# Antibody replacements against ribosomal protein bL17

The target was bacterial large ribosomal subunit protein bL17: MPRPRKGKRLGGSASHQKAILSNLTEALIWDEQITTTLTKAKVLRPYAEKIITKARRGDLHSRRLVLRHLSDLEVITKLFDEIAPRYKERPGGYTRIVKLGPRRGDNAEMAMIELV

The starting antibody Fv, with heavy (HC) and light (LC) chains each numbered sequentially, was: VH: QVQLVQSGAEVKKPGASVKVSCKASGYDLTHSKVHWVRQAPGQGLEWMGETIFLNGTATYNEKFKGKATMTRDTSTSTAYMELSSLRSEDTAVYYCTIWDPREQALSYWGQGTLVTVSS VL: DIVMTQTPLSLSVTPGQPASISCRSSQSLEISPGNHGVEWYLQKPGQSPKLLIYKNSNRFSGVPDRFSGSGSGTDFTLKISRVEAEDVGVYYCFQKSKKSGTFGQGTKLEIK

Computed backbone of the complex, before any changes:
């Protein structure tokens, strides 16, 4: 079922996923190597890479676009001043997923996602 | 079998510098971080900072900014910590330890390096 | 910095009896709902520290199941269901936040 009633509590599934991806993207930018489930890593990769691509532009417009996704100002500063400049000559592929195998307990397939 | 071997004990005078090495074997450091922890005689553990092994980026405990410099050499699987302007208060055992992405914790520790600073 | 306060600082236990060590943080250590970034380490006499528990409740490889971690928010506990002679040493709780890591003061466990 699509989310036609945006802003309602019943429609929060998509916004809940976006909050998770935003938090994971901030962790990835700050720590540069994070561990999560393989499923989350695969969803996170295109989301985080689009944000890094926006940051490569470095202008005020790109900062405003990133603010739609990220809220931690220290993370955003690191993204623009330190992370994005690393990729000036690289049009994409800023991350790598390393499979870590199943986690104890629930056997969830785990992965590390890192900045290259 | 994972092993971290640190350089031997050092005796230094105030104002000198020391560089402690930490060589890993039986473990691929590529996707890991190396942390440094100190322990003054009879005291507890104190976190000093970390280095991302892949790119060499270091993050320091504020207390040690300007005092400690953490680096690594990928070709020898070795991490380094240099302490400058040594004072008697810097007398401690210095440990290197590996942050492993599976546990996201300090899973493996070196044997420690005693640095003694005395006049 | 987040302060980690351990109690007691010293503990003397008869072999076979339980032991409990508390760690209180000055800020919540919840990373995500139900997930806490607390680790426990043991430093046996004359040895380097060793990881016991990561993410509050997960035992590291080779750690006996008599060790367990629990807690939430700012209050965390390491329990040893039946203390053995080899458990002697100093126990530390630890957290690593975005800014820095901090250890508790340590709890020395001795055999009575």

All structures and binding effects are model predictions, and experiments might show otherwise.

## Round 1: HC Tyr101, HC Lys102 and LC Tyr98

With tyrosine in place of HC Pro101, lysine in place of HC Arg102 and tyrosine in place of LC Lys98, the modelled interface deteriorated sharply. The two CDR-H3 residues had rested against target Leu100, with the proline also contacting target Met112 and Thr35. LC Lys98, in CDR-L3, had formed salt bridges with target Asp72 and Glu74. No reliable pose emerged, and the individual effects could not be separated.

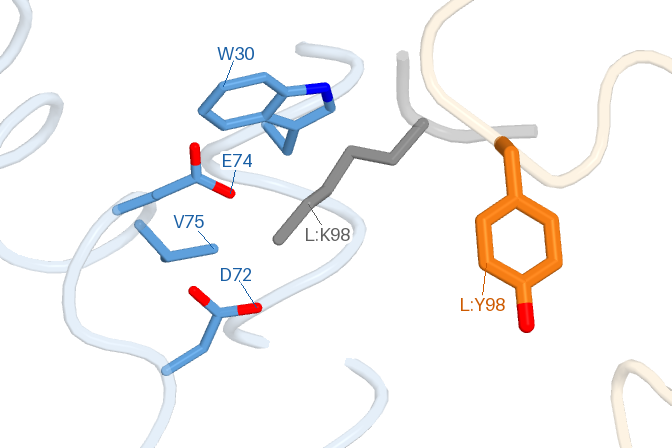
Tyrosine (orange) in place of LC Lys98 (gray), overlaid on the parent pose near target Trp30, Asp72 and Glu74 (blue). Throughout, dashed lines are the polar contacts of just the one model drawn; only those that persist from model to model count as bonds in the text.

## Round 2: HC Glu104

Glutamate in place of HC Gln104 left predicted binding essentially unchanged. The similarly sized side chain still lay against target Thr35 and added a hydrogen bond to its backbone, without evident benefit. The parent sequence was retained.

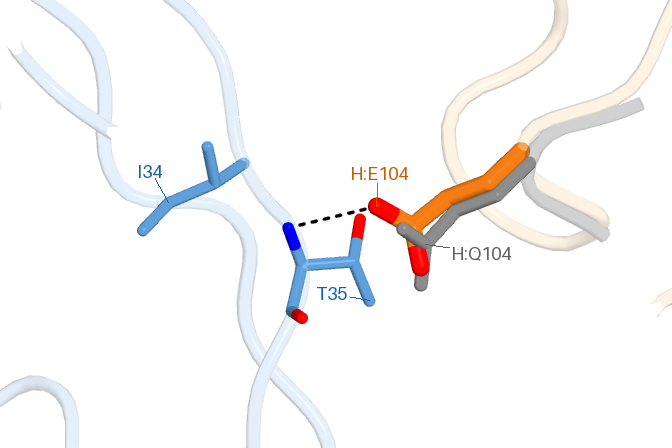
Glutamate in place of HC Gln104, beside target Ile34 and Thr35.

## Round 3: HC His32, HC Ser104 and LC Ile98

Histidine in place of HC Ser32, serine in place of HC Gln104 and isoleucine in place of LC Lys98 were predicted to diminish binding greatly. The pose shifted, and neither HC replacement held a stable contact. The isoleucine met target Glu26, Ala27 and Trp30 but could form no salt bridges, although neighboring LC Lys99 picked up one with target Asp72.

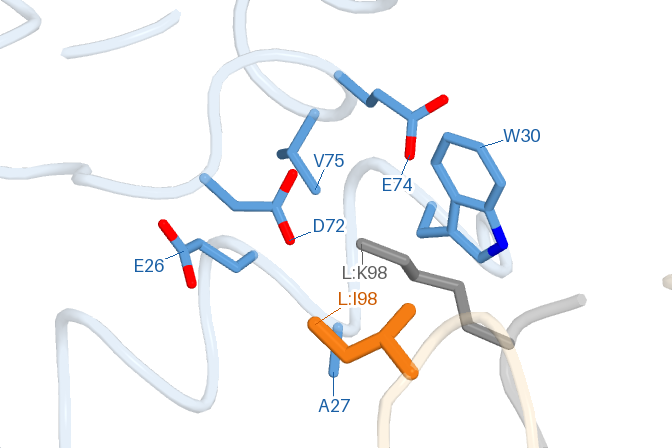
Isoleucine in place of LC Lys98, with target Ala27, Trp30, Asp72 and Glu74.

## Round 4: HC Phe31

Phenylalanine in place of HC His31 caused the modelled interface to deteriorate severely. This CDR-H1 histidine had nestled against target Val98 and Met112 while hydrogen-bonding to target Glu114. The variant could not be placed with confidence, perhaps because phenylalanine is larger and its ring cannot donate that bond.

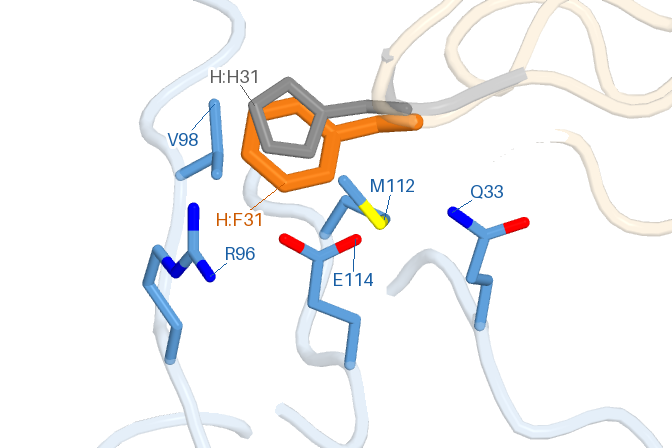
Phenylalanine in place of HC His31, overlaid on the parent pose near target Val98, Met112 and Glu114.

## Round 5: HC Arg33, HC Gly55 and LC Ser98

Arginine in place of HC Lys33, glycine in place of HC Asn55 and serine in place of LC Lys98 were predicted to diminish binding substantially. The original HC residues had hydrogen-bonded to the target Asp31 backbone and target Glu32, respectively. No dependable pose was found, though removing both the asparagine amide and the LC charge plausibly cost polar contacts.

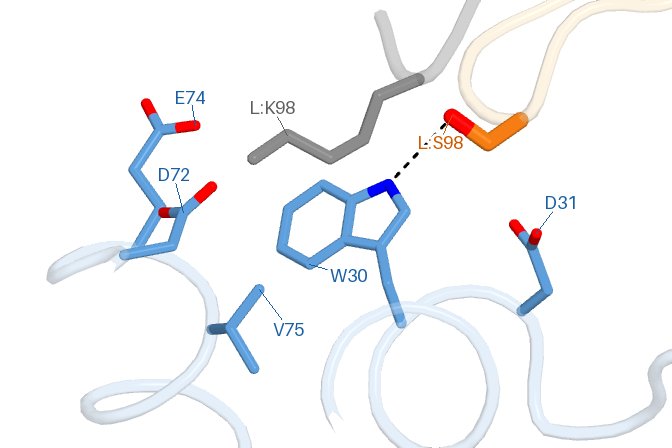
Serine in place of LC Lys98, near target Trp30, Asp72 and Glu74.

## Round 6: LC Ile98

With isoleucine alone in place of LC Lys98, the modelled interface deteriorated markedly. Packing and a backbone hydrogen bond to target Trp30 survived, but both salt bridges disappeared, and HC Glu50 came close to the like-charged target Asp31. Hydrophobic contact apparently could not substitute for a positive charge beside the acidic pair.

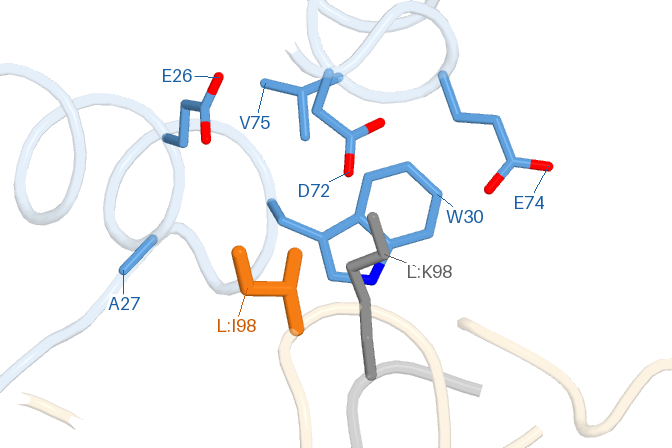
Isoleucine in place of LC Lys98, near target Trp30, Asp72 and Glu74.

## Round 7: HC His104

Histidine in place of HC Gln104 was predicted to diminish binding strongly. No trustworthy pose remained to explain this, but a rigid ring may fit against target Thr35 less readily than flexible glutamine or glutamate.

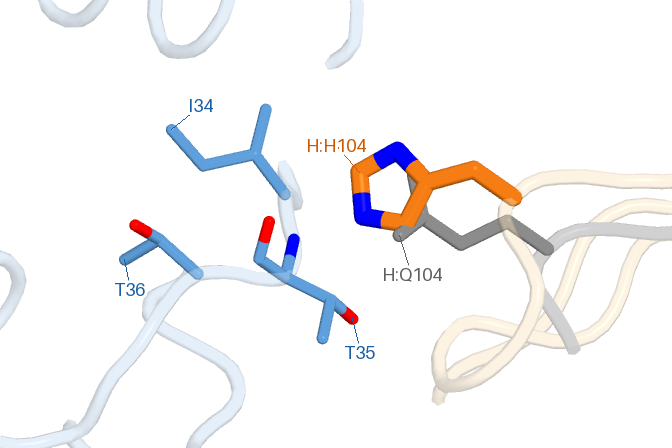
Histidine in place of HC Gln104, beside target Ile34, Thr35 and Thr36.

## Round 8: HC Ser57, HC Glu104 and LC Thr101

With serine in place of HC Thr57, glutamate in place of HC Gln104 and threonine in place of LC Gly101, the modelled interface improved. The glutamate again bonded to the target Thr35 backbone, while the serine remained peripheral and the threonine made no lasting contact. Elsewhere, LC Pro33 settled against target Asn23 and Leu24, and LC Lys96 formed a salt bridge with target Asp31. Since the glutamate alone had been neutral, the combination may have acted indirectly, by adjusting the loops. This variant became the parent sequence.

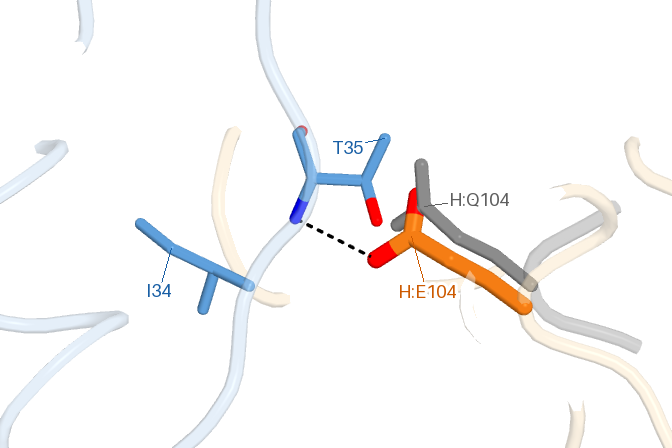
Glutamate in place of HC Gln104, with target Ile34 and Thr35.

## Round 9: HC Asp32, HC Asp104 and LC Pro59

Aspartate in place of both HC Ser32 and HC Glu104, with proline in place of LC Arg59, was predicted to diminish binding greatly. HC Asp104, one methylene shorter than glutamate, no longer held target Thr35. The other two positions had only grazed the target. HC His31 also lost its packing with target Val98, and HC Trp99 with target Gln33, suggesting a wider disturbance.

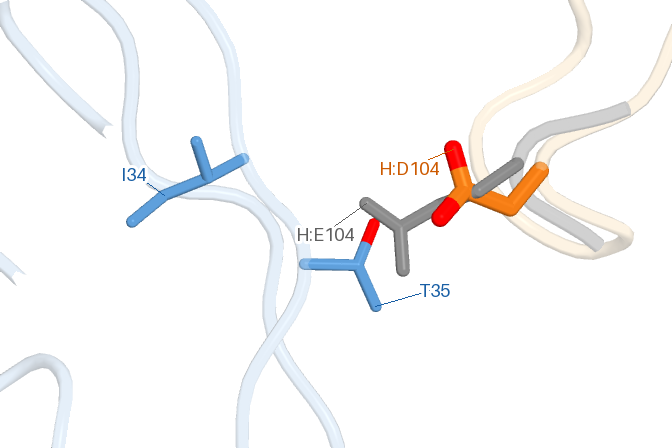
Aspartate in place of HC Glu104, beside target Ile34 and Thr35.

## Round 10: LC Leu34

Leucine in place of LC Gly34 was predicted to boost binding. The CDR-L1 glycine had scarcely reached the target, whereas leucine packed against the helical target residues Ala27 and Trp30, probably covering exposed nonpolar surface. It was carried into the parent sequence.

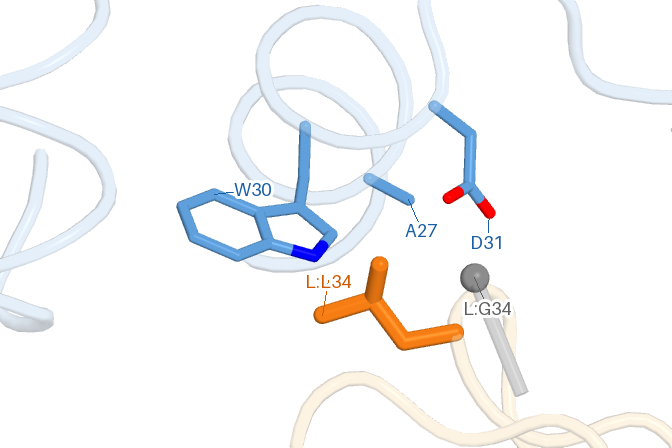
Leucine in place of LC Gly34, near target Ala27, Trp30 and Asp31.

## Round 11: HC Trp55, HC Trp101 and LC Glu98

With tryptophan in place of both HC Asn55 and HC Pro101, and glutamate in place of LC Lys98, the modelled interface deteriorated severely. No credible pose was obtained. The glutamate would be expected to repel target Asp72 and Glu74, and tryptophan may have crowded the proline's site at target Leu100 and Met112, but neither effect was isolated.

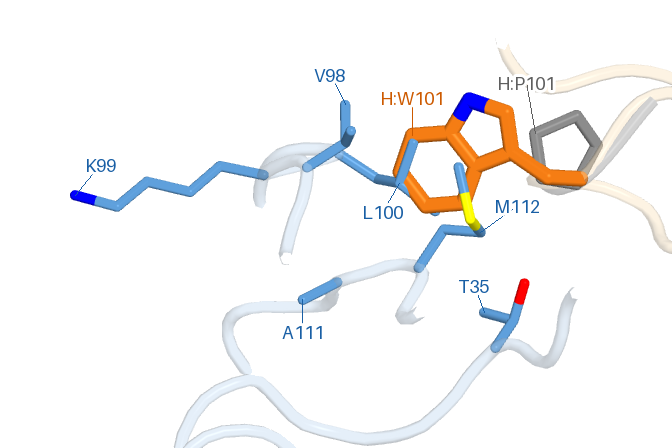
Tryptophan in place of HC Pro101, overlaid on the parent pose near target Thr35, Leu100 and Met112.

## Round 12: HC Thr31, HC Trp52 and LC Phe34

Threonine in place of HC His31, tryptophan in place of HC Ile52 and phenylalanine in place of LC Leu34 were predicted to diminish binding. Both aromatics broadened their contacts, the tryptophan reaching target Glu114 and Leu115, and the phenylalanine target Glu26 and Val75. The threonine still touched target Met112 but lacked histidine's contacts with target Val98 and Glu114, a loss that may have outweighed those gains.

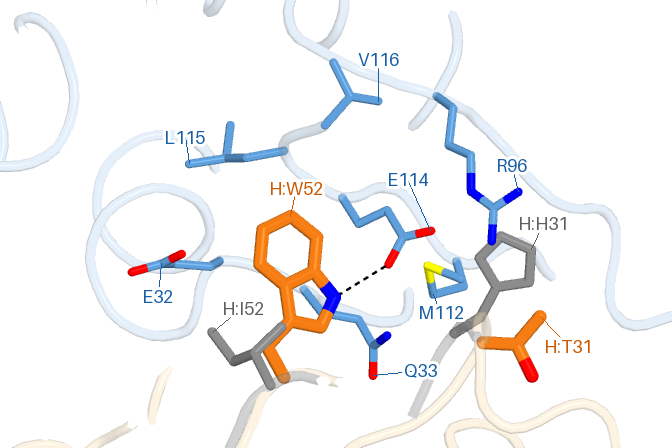
Threonine in place of HC His31 and tryptophan in place of HC Ile52, near target Glu32, Met112 and Glu114.

## Round 13: LC Thr59

Threonine in place of LC Arg59 made little difference to predicted binding and was not kept. Both residues merely brushed target Arg104, consistent with a peripheral role for this CDR-L2 position.

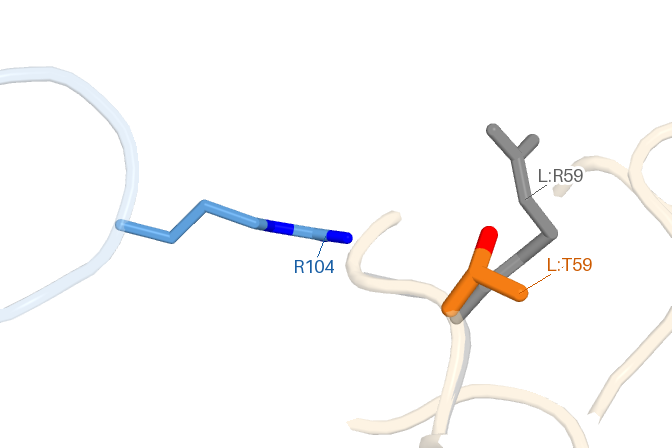
Threonine in place of LC Arg59, near target Arg104.

## Round 14: HC Thr57, HC Gln104 and LC Gly34

With threonine in place of HC Ser57, glutamine in place of HC Glu104 and glycine in place of LC Leu34, the modelled interface deteriorated. These reversions removed the HC Glu104 hydrogen bond and the leucine's packing, while LC Pro33 lost target Leu24. Given round 10, the missing leucine probably contributed.

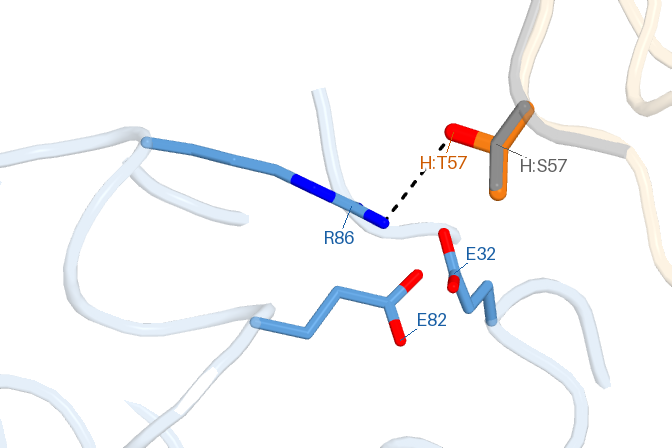
Threonine in place of HC Ser57, near target Glu32, Glu82 and Arg86.

## Round 15: HC Ser30

Serine in place of HC Thr30 left the modelled interface about level and was not adopted. Either side chain made only marginal contact with target Gln33 and Glu114, so the methyl group appeared dispensable.

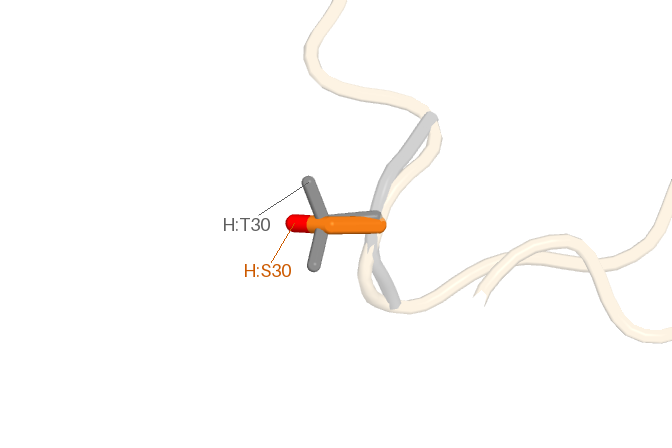
Serine in place of HC Thr30, with no target residue close enough to be drawn.

## Round 16: HC Arg52, HC Gln104 and LC Phe34

Predicted binding held steady with arginine in place of HC Ile52, glutamine in place of HC Glu104 and phenylalanine in place of LC Leu34. The CDR-H2 arginine gained salt bridges with target Glu32 and Glu114 but approached the like-charged target Arg86. The phenylalanine kept the leucine's contacts, the glutamine lacked the bond to target Thr35, and HC Pro101 lost target Leu100. Gains and losses may have cancelled, and the parent sequence stood.

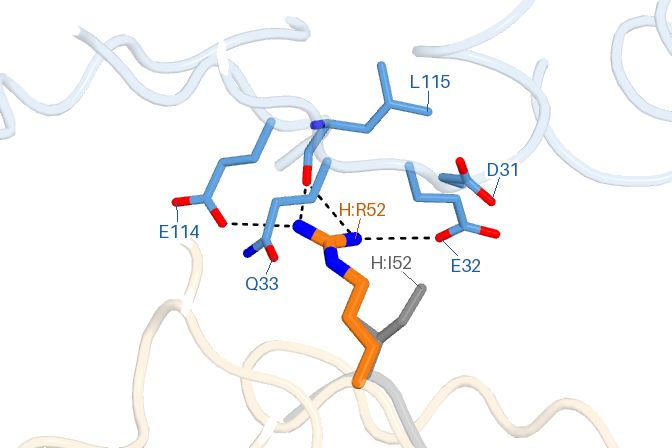
Arginine in place of HC Ile52, near target Glu32, Glu114 and Leu115.

## Final design and target preferences

The best design came from round 10 and carried HC Ser57, HC Glu104, LC Leu34 and LC Thr101. Its confidently modelled interface was greatly improved over the start.

Final sequence: VH: QVQLVQSGAEVKKPGASVKVSCKASGYDLTHSKVHWVRQAPGQGLEWMGETIFLNGSATYNEKFKGKATMTRDTSTSTAYMELSSLRSEDTAVYYCTIWDPREEALSYWGQGTLVTVSS VL: DIVMTQTPLSLSVTPGQPASISCRSSQSLEISPLNHGVEWYLQKPGQSPKLLIYKNSNRFSGVPDRFSGSGSGTDFTLKISRVEAEDVGVYYCFQKSKKSTTFGQGTKLEIK

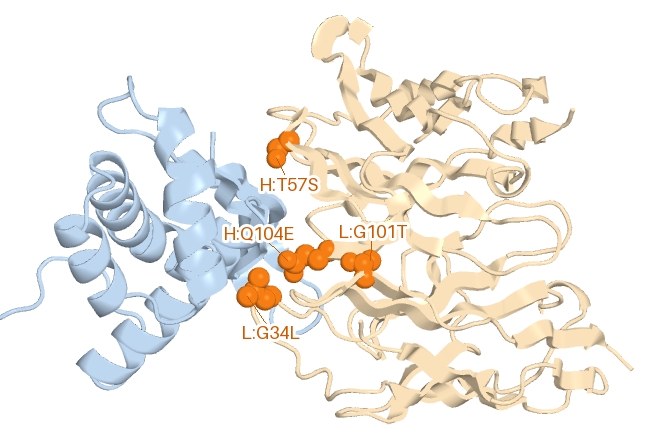
The final complex, with the target pale blue, the binder pale orange and the side chains that differ from the start as orange spheres.

On the target's helices, the predictions favored lysine at LC 98 for target Asp72 and Glu74, and a nonpolar side chain such as leucine at LC 34 for target Ala27 and Trp30. On its strands, they favored histidine at HC 31, combining packing with a hydrogen bond to target Glu114, and glutamate or glutamine at HC 104 against target Thr35. HC Pro101 and Arg102 covered target Leu100, and HC Lys33 and LC Lys96 engaged target Asp31, though none was tested alone.

The predictions argued against removing the charge at LC 98, phenylalanine at HC 31 and histidine at HC 104. Shorter residues at HC 104 and aromatics at HC 101 also fared poorly, but only in combinations. Extra contacts did not by themselves ensure better predicted binding.